# Tuning a minibinder against a hemerythrin-like protein

The target is a hemerythrin-like domain-containing protein from Burkholderiales. The site lies among the helices and loops of the first third of the chain shown here, where nonpolar side chains mix with charged and polar ones.

Target sequence: MSSQKAWPEAIPTTPFKVHEQIEYRVQGRILHTTARGPFKDIVEAIPPTITGFIQRLTQQGRWGQIVTFQQSALISPAALQNFAVYLKLRYKNQATKPVVALVFEADVEGGHLLAPEFLKCYLDASIQSQVFEHYANALLWVKAEISQFSTRLKWKDSYTIGDPAIDEQHRELFKRAVDVVAATSHEGQVISATRLFQYMRTHLSHEEELMRKLHYPDVEPHTREHQALLARLNTISLKIANENLVIADLEEFLGDRFLQHMETADTDLAQFAKATKSI

Starting minibinder, 69 residues long: DDFDDFTLEEILEALDSPGFGDFNAAQFMREVIRENGITDDDDDDEETLELLRQQLRFVRDNAAAAAAR

Computed backbone of the complex, before any changes:
């Protein structure tokens, strides 16, 4: 077994200044950028090199950037045009582009005027982007968006089976799976995976107790499905502990295996429970 | 105007000239080209070449402004 260092929380968490007006900090799956206007020349707005950070983020899947403007967003037309050119060149051949939040808080000079212009630069480069007035909302949005590699981890109302308690637990399971993908460090992934596994165990025990109380005739095959689900999730949790997570495994688990269990076995249980209540 | 017909090879050659080589913007442009794998195989992509020409003009203008100061 190769000795893997713990996923470093400090893939540089210290601000990294690459230009007098631009600072970067990588934290987990998010490149945090502070940009202090006004911007007269593109030289002052172009980060000299962040290749190593971007390569690592791109190799590990979806990632995000939060660009927080400070002091001023004012920019010359020439500098803005060159920034648009830069974005198109930088991401021309990238397999994975970031989702980008642009933060213009109320005290940023010219923020209302220039926010649409900066947004246009990103959208024209085919970069998913959105403007925010508050950093906290930008952070929430970026975390949500980078957790969505496919719709397989996203809760849909069509997944409800008609038992409010079970439906709430199913929604929470999908949320906890998103937390694993959205974690910004190895330690965070391990914690989130542990919370997902513990909640799954609790949820499945709740269903097993319900089946017992109802004298459910199909308890044995339903319980065998539970055992298989827990075994698979434990395997995924071990991969996370060893820094070997393949996100497709979690997507397959939730979007295929668990969804099929919900749509068949849990739906049958919920229907049986309703019919039994009428007695 | 300037650099209108430059190929990728001519752009890279311009970036290596003494007039450009010491500026952060020129070094940044080289890193973007390398980082994104922009190579001779992309030479026929006229949109990409035009973007690179626009960037080269901007680097030149910044170099001239810095020298004037």
């Amino acid at each position: 077994m190769s000795s893997q260092k713990a996923w470093p929380e400090a893939i540089p968490t210290t601000p990294f200044k690459v230009h007098e007006q631009i600072e970067y900090r990588v934290q987990g799956r998010i490149l945090h950028t502070t940009a202090r206007g006004p911007f007269k020349d593109i030289v002052e707005a172009i980060p000299p090199t962040i290749t190593g950070f971007i390569q690592r983020l791109t190799q590990q899947g979806r990632w995000g950037q939060i660009v927080t403007f400070q002091q001023s967003a004012l920019i010359s037309p020439a500098a803005l045009q060159n920034f648009a050119v830069y974005l198109k060149l930088r991401y021309k051949n990238q397999a994975t582009k970031p989702v980008v939040a642009l933060v213009f808080e109320a005290d940023v000079e010219g923020g209302h005027l220039l926010a649409p212009e900066f947004l246009k630069c990103y959208l024209d480069a085919s970069i998913q982007s959105q403007v925010f007035e508050h950093y906290a909302n930008a952070l929430l949005w970026v975390k949500a968006e980078i957790s969505q590699f496919s719709t397989r981890l996203k809760w849909k109302d069509s997944y409800t089976i008609g038992d409010p308690a079970i439906d709430e637990q199913h929604r929470e399971l999908f949320k906890r799976a998103v937390d694993v993908v959205a974690a910004t460090s190895h330690e965070g992934q391990v914690i989130s995976a542990t919370r997902l596994f513990q909640y799954m165990r609790t949820h499945l025990s709740h269903e097993e107790e319900l089946m017992r109380k109802l004298h459910y005739p199909d308890v044995e095959p339903h319980t065998r499905e539970h055992q298989a689900l827990l075994a698979r999730l434990n395997t995924i949790s071990l991969k996370i502990a060893n820094e070997n997570l393949v996100i497709a495994d979690l997507e397959e688990f939730l979007g295929d295996r668990f969804l099929q269990h919900m749509e068949t076995a849990d739906t049958d249980l919920a229907q049986f429970a309703k019919a039994t209540k009428s007695i | 105007d300037d650099f209108d017909d430059f190929t990728l090879e001519e752009i890279l050659e311009a970036l290596d000239s003494p007039g450009f080589g010491d500026f952060n913007a020129a070094q940044f442009m080289r890193e973007v080209i390398r980082e994104n794998g922009i190579t001779d195989d992309d030479d026929d992509d006229e949109e990409t070449l035009e973007l690179l020409r626009q960037q080269l003009r901007f680097v030149r203008d910044n170099a001239a402004a810095a020298a004037a100061r």

Every structure here is modeled, and every verdict on binding is a prediction drawn from the modeled interface rather than a measurement.

## 1. L51→V

The starting design has no reliable placement on the target, so its contacts are unknown. What happens if L51, in the binder's third helix, shortens to valine?

Predicted affinity decreases, and leucine stays. The mutant cannot be placed reliably either, so contacts offer no explanation.

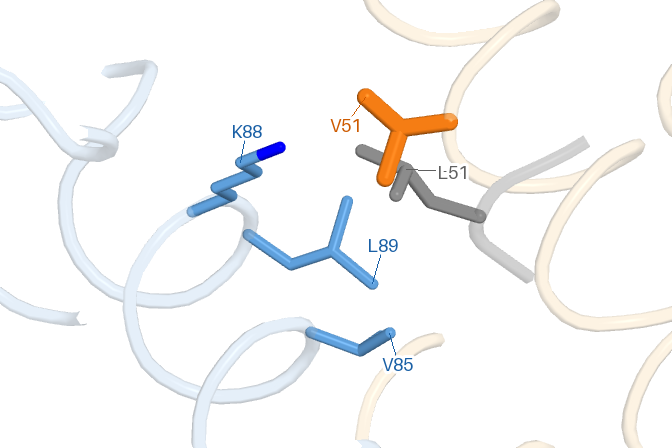
Binder L51→V, with the old side chain in gray, the new in orange, and target V85, K88 and L89 in blue. Each close-up shows one of several predicted models, with close polar atoms joined by dashes; the text follows the consensus of the predictions, so the two can differ.

## 2. F28→Y

Binder F28, in the second helix, likewise has no known partners. Does adding a hydroxyl to its ring matter?

Predicted affinity is essentially unchanged, and the placement remains uncertain. The working design, meaning the best so far, keeps phenylalanine.

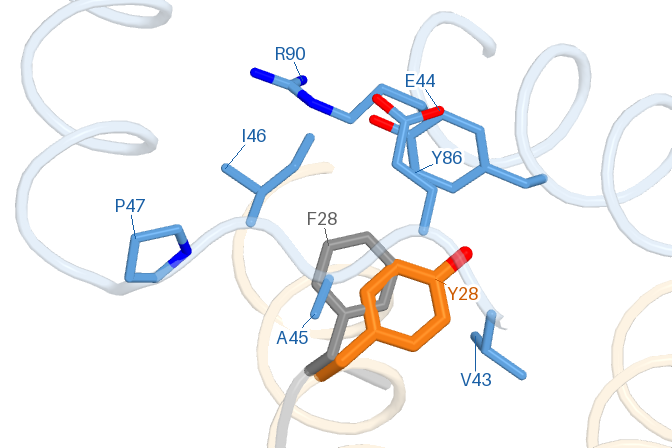
Binder F28→Y with target V43 through P47, Y86 and R90.

## 3. N62→R

Binder N62 sits in the third helix, also without assignable contacts. How does a long, positively charged arginine fare there?

It is strongly favored by the calculation and joins the working design. The binder now takes a defined position, with R62 lying against target D41 and E44 and forming a salt bridge to D41. Matching this acidic patch with a positive charge probably anchors the complex.

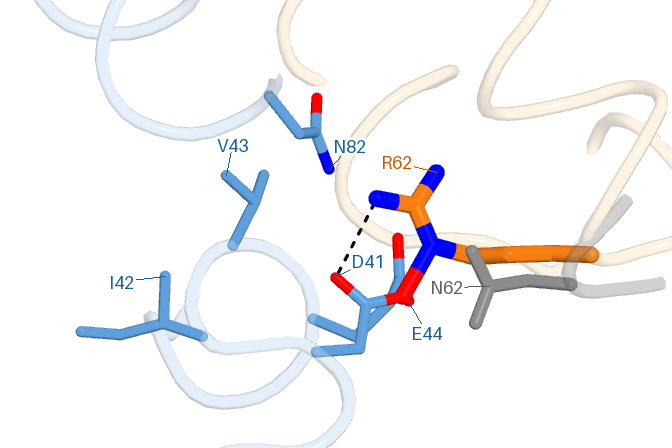
Binder N62→R with target D41, V43, E44 and N82.

## 4. Q27→Y and Q55→V

Binder Q27, in the second helix, rests on target P48. Binder Q55, in the third, hydrogen-bonds to target N82 and touches V85 and L89. What follows from tyrosine and valine in their places?

Predicted affinity decreases, so neither is kept. Y27 still meets target P48, but V55 loses the hydrogen bond and only grazes V85 and L89. The binder shifts, its F28 leaving target L89 and R90 for V43, I46 and P48. Valine may be too short, though either replacement could be responsible.

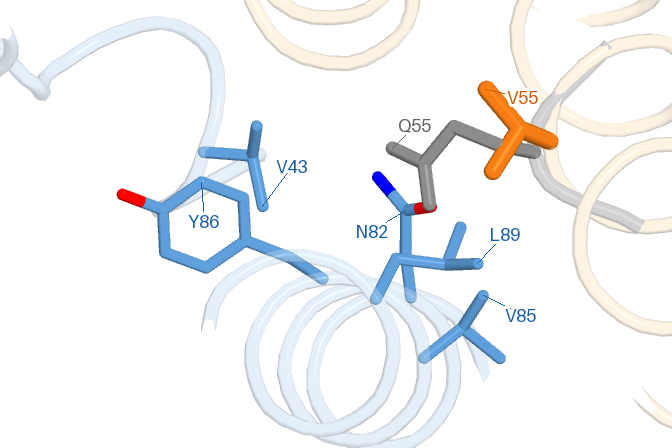
Binder Q55→V with target N82, V85, Y86 and L89.

## 5. L51→A and F58→N

Along the third helix, binder L51 lies against target V85, K88 and L89, and binder F58 against target Q81 and N82. What if they become alanine and asparagine?

The pair is heavily disfavored by the calculation and is dropped. No dependable placement remains, plausibly because both replacements remove nonpolar surface that covers a target helix.

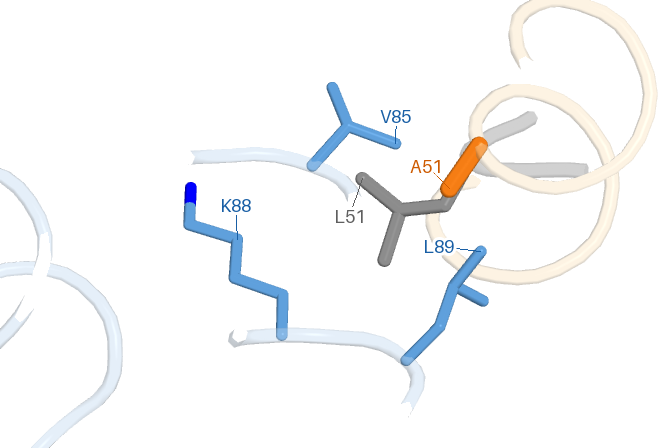
Binder L51→A with target V85, K88 and L89.

## 6. F23→R and Q55→G

Binder loop residue F23 touches target E44, while binder Q55 reaches target N82, V85 and L89. How does the design respond to arginine and glycine, respectively?

Predicted affinity decreases sharply, and the working design stands. Arginine might seem a good partner for glutamate, but the mutant has no clear position on the target. Glycine removes a side chain and tends to destabilize helices, although the lost aromatic ring may matter too.

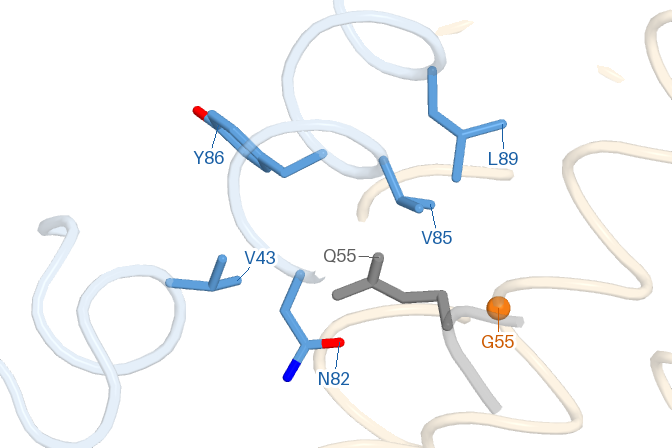
Binder Q55→G with target N82, V85, Y86 and L89.

## 7. L51→V and F58→V

Binder L51 and F58 together contact the target helix from Q81 to L89. What happens when both become valine, smaller but still nonpolar?

The calculation strongly disfavors this mutant, which is discarded. Its placement is again uncertain, suggesting that nonpolar character is not enough without reach or good helix formation. L51→V alone is disfavored in the starting design, but that different background cannot tell us each replacement's share here.

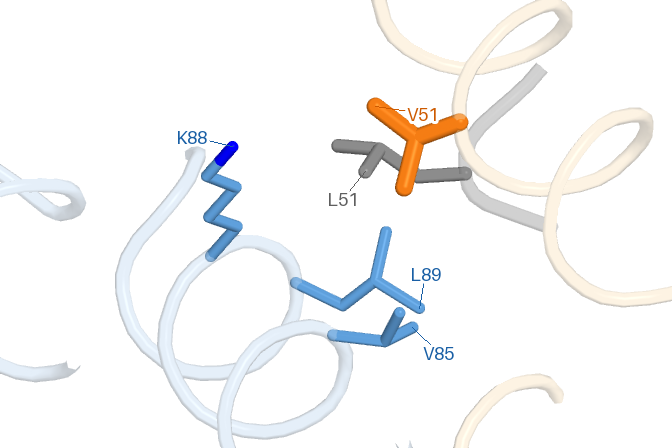
Binder L51→V in the double mutant, with target V85, K88 and L89.

## 8. A25→S

Binder A25, early in the second helix, hydrogen-bonds through its backbone to target E44. What does serine's extra hydroxyl do?

Predicted affinity increases, and S25 is carried forward. It keeps the backbone bond and adds a side-chain hydrogen bond to the same glutamate. That added bond probably outweighs the contact lost between binder Q55 and target V85.

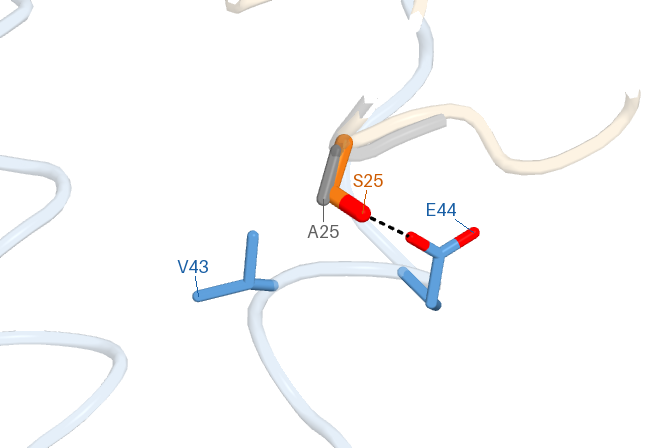
Binder A25→S with target V43 and E44.

## 9. F28→D and E31→M

In the second helix, binder F28 nestles against target Y86, L89 and R90, and binder E31 hydrogen-bonds to target T51. How do aspartate and methionine compare?

They bring a large decrease in predicted affinity, and neither is retained. D28 forms a salt bridge with target R90 and a hydrogen bond with T51, which M31 only brushes. Other contacts appear, but binder N24 loses its hydrogen bond to target I46, and binder E47 its salt bridge to target K92. New polar links may not repay the loss of aromatic packing, though the two replacements cannot be separated.

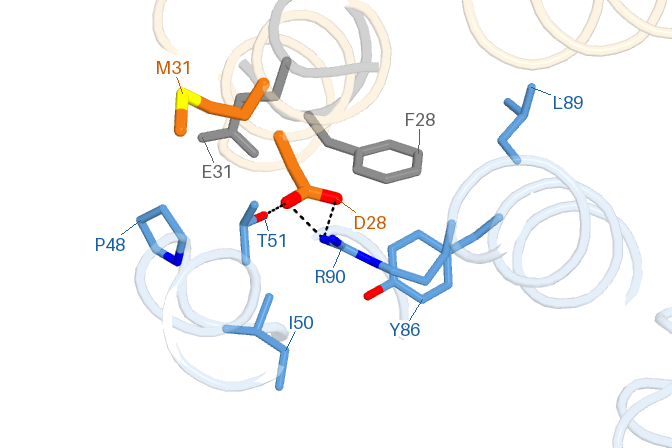
Binder F28→D and E31→M with target T51, Y86, L89 and R90.

## 10. Q55→M and R69→Q

Binder Q55 now hydrogen-bonds to target N82 and touches L89. At the binder's tail, R69 sits near the similarly charged target K40. What comes of methionine at 55 and glutamine at 69?

The pair is favored by the calculation and enters the working design. M55 lies against target V85, Y86 and L89, while Q69 scarcely meets K40. Binder T48 gains target K92, binder F58 trades target Q81 for D41 and A79, and binder R62 loses a salt bridge to target E44. Better nonpolar packing, reduced repulsion or both could explain the gain.

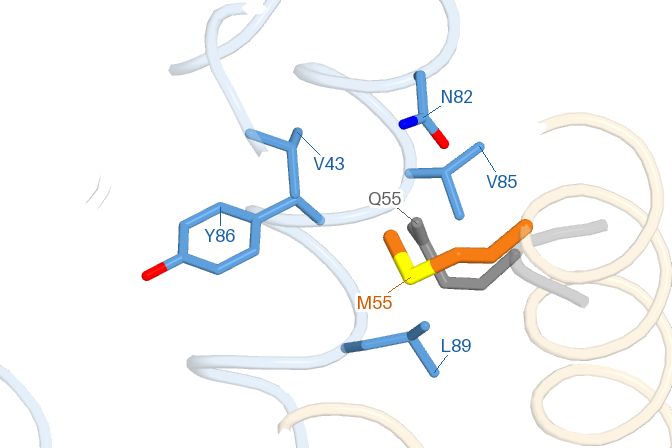
Binder Q55→M with target N82, V85, Y86 and L89.

## 11. F23→L

Binder F23 rests against target E44 from its loop. Does exchanging its ring for leucine make a difference?

Predicted affinity holds about level, and F23 stays. Leucine preserves the E44 contact, although binder F58 loses target A79. In this arrangement, an aromatic ring appears unnecessary at 23.

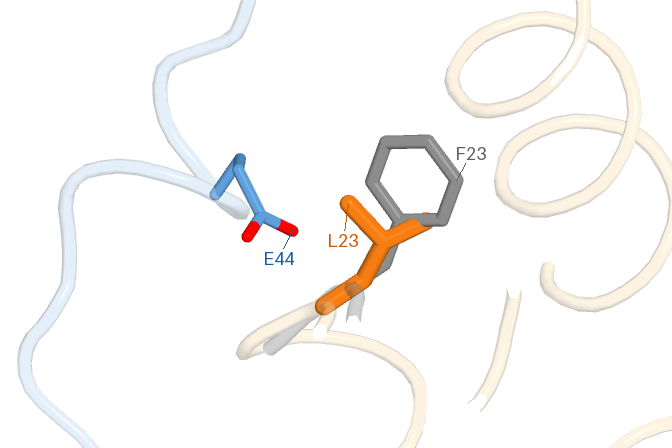
Binder F23→L with target E44.

## 12. N24→D and Q54→R

Binder N24, in the second helix, hydrogen-bonds to the backbones of target E44 and I46 and touches P48. Binder Q54, in the third, contacts target V85. What if they become aspartate and arginine?

Predicted affinity decreases greatly, so both are left behind. D24 keeps a bond from its own backbone to target E44, but loses the side-chain bonds and places negative charge beside that glutamate. R54 still touches target V85, and the binder shifts. Repulsion and the missing amide donor are likely causes, though N24→D is not tested alone.

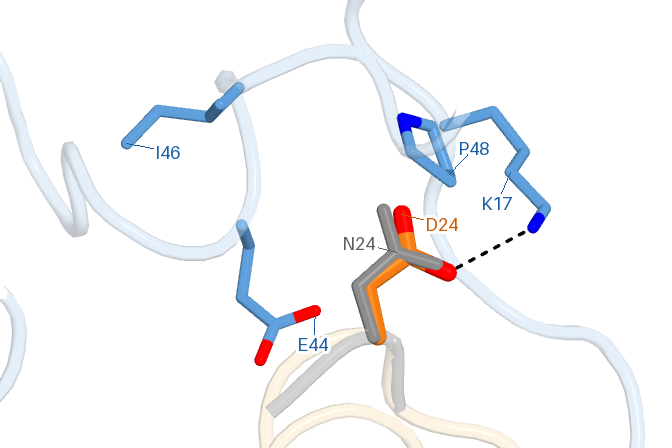
Binder N24→D with target K17, E44, I46 and P48, the old binder overlaid on the new pose.

## 13. M55→Y and R62→H

In the third helix, binder M55 contacts target V85, Y86 and L89, and binder R62 forms a salt bridge with target D41. How do tyrosine and histidine fare?

This mutant is strongly disfavored by the calculation and is set aside. It has no trustworthy placement. Histidine is shorter than arginine and mostly neutral, so it probably cannot sustain the salt bridge, while rigid tyrosine may fit less readily than methionine.

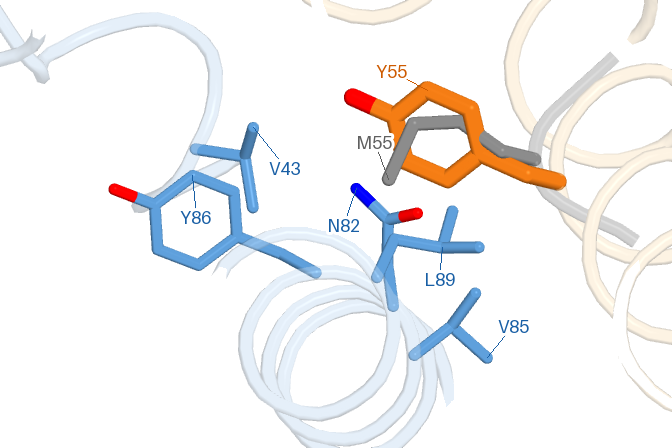
Binder M55→Y with target N82, V85, Y86 and L89.

## 14. E35→V and E46→A

Binder E35, in the second helix, hydrogen-bonds to the target's Q55. Binder E46, in the third, has no persistent target partner. What is the effect of valine and alanine in place of these acids?

Predicted affinity increases, and both replacements are kept. Neither new side chain makes lasting contact with the target. The binder shifts, bringing its F6, A14 and F20 against target K5, W7 and I11, respectively. Meanwhile binder E31 loses its bond to target T51, and binder M55 leaves target L89. The new packing may supply the gain, but local contacts do not explain the shift.

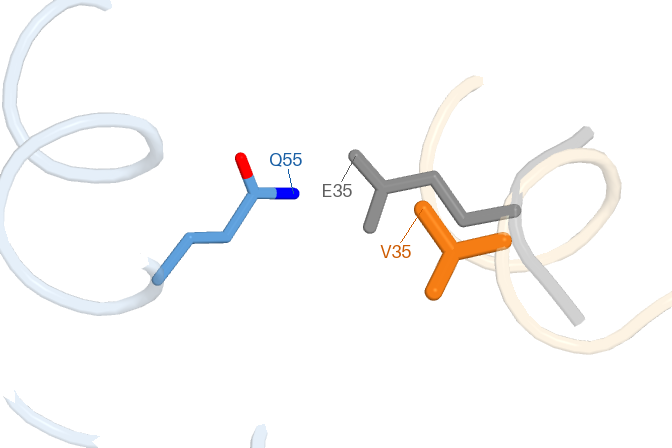
Binder E35→V with target Q55, the old binder overlaid on the new pose.

## 15. L15→W

Binder L15, in the first helix, makes no regular contact with the target. What does a bulky tryptophan do there?

Predicted affinity decreases steeply, and leucine remains. W15 finds no stable partner either, but the binder moves: its F23 loses target P12 and T14, and its A63 loses target P12. The large ring may disturb the binder's own packing and so alter the interface indirectly.

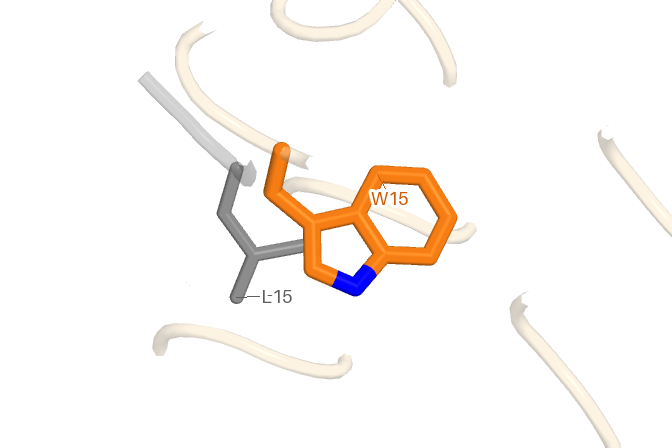
Binder L15→W, with no target residue near enough to be drawn.

## What this target wants from a binder

The best design overall is mutant 14, which carries A25→S, E35→V, E46→A, Q55→M, N62→R and R69→Q. Its predicted affinity is far above that of the start, and its interface is modeled with confidence.

Final sequence: DDFDDFTLEEILEALDSPGFGDFNSAQFMREVIRVNGITDDDDDDAETLELLRQMLRFVRDRAAAAAAQ

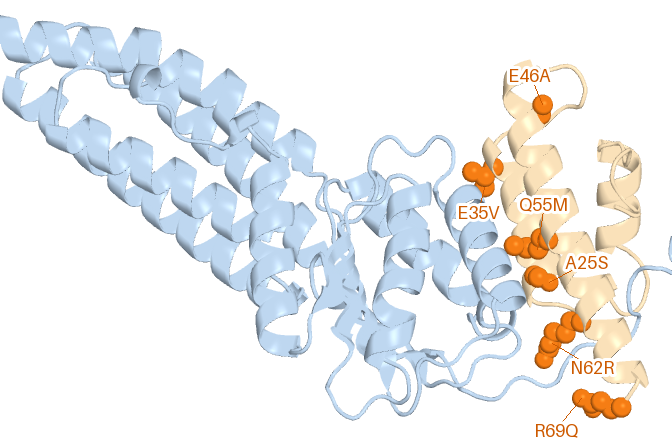
The final complex, with the target in pale blue, the binder in pale orange, and side chains that differ from the start as orange spheres.

At the target's acidic D41 and E44, the predictions favor positive charge and hydrogen-bond donors. Binder R62 and S25 have the clearest support, since each arrives as a single replacement, although R62 ends up packed against target F16, K40 and D41 without its earlier salt bridge. Paired replacements also suggest a neutral amide at binder 24, and no positive charge at binder 69 near target K40.

Along the target helix from A78 to R90, the predictions favor substantial nonpolar side chains: binder F28, L51, a flexible M55 and F58. Most of this evidence comes from double mutants, so it supports the group better than any one member. The target's N-terminal loop, from K5 to F16, takes further packing from binder F3, F6, A14, F20, F23 and A63, while binder D5 and E10 form salt bridges with target K5.

The calculations argue against shrinking the third helix's nonpolar side chains, placing an acid at binder 24 or 28, and giving up arginine at 62. They also disfavor tryptophan at binder 15, even though that position makes no lasting contact with the target.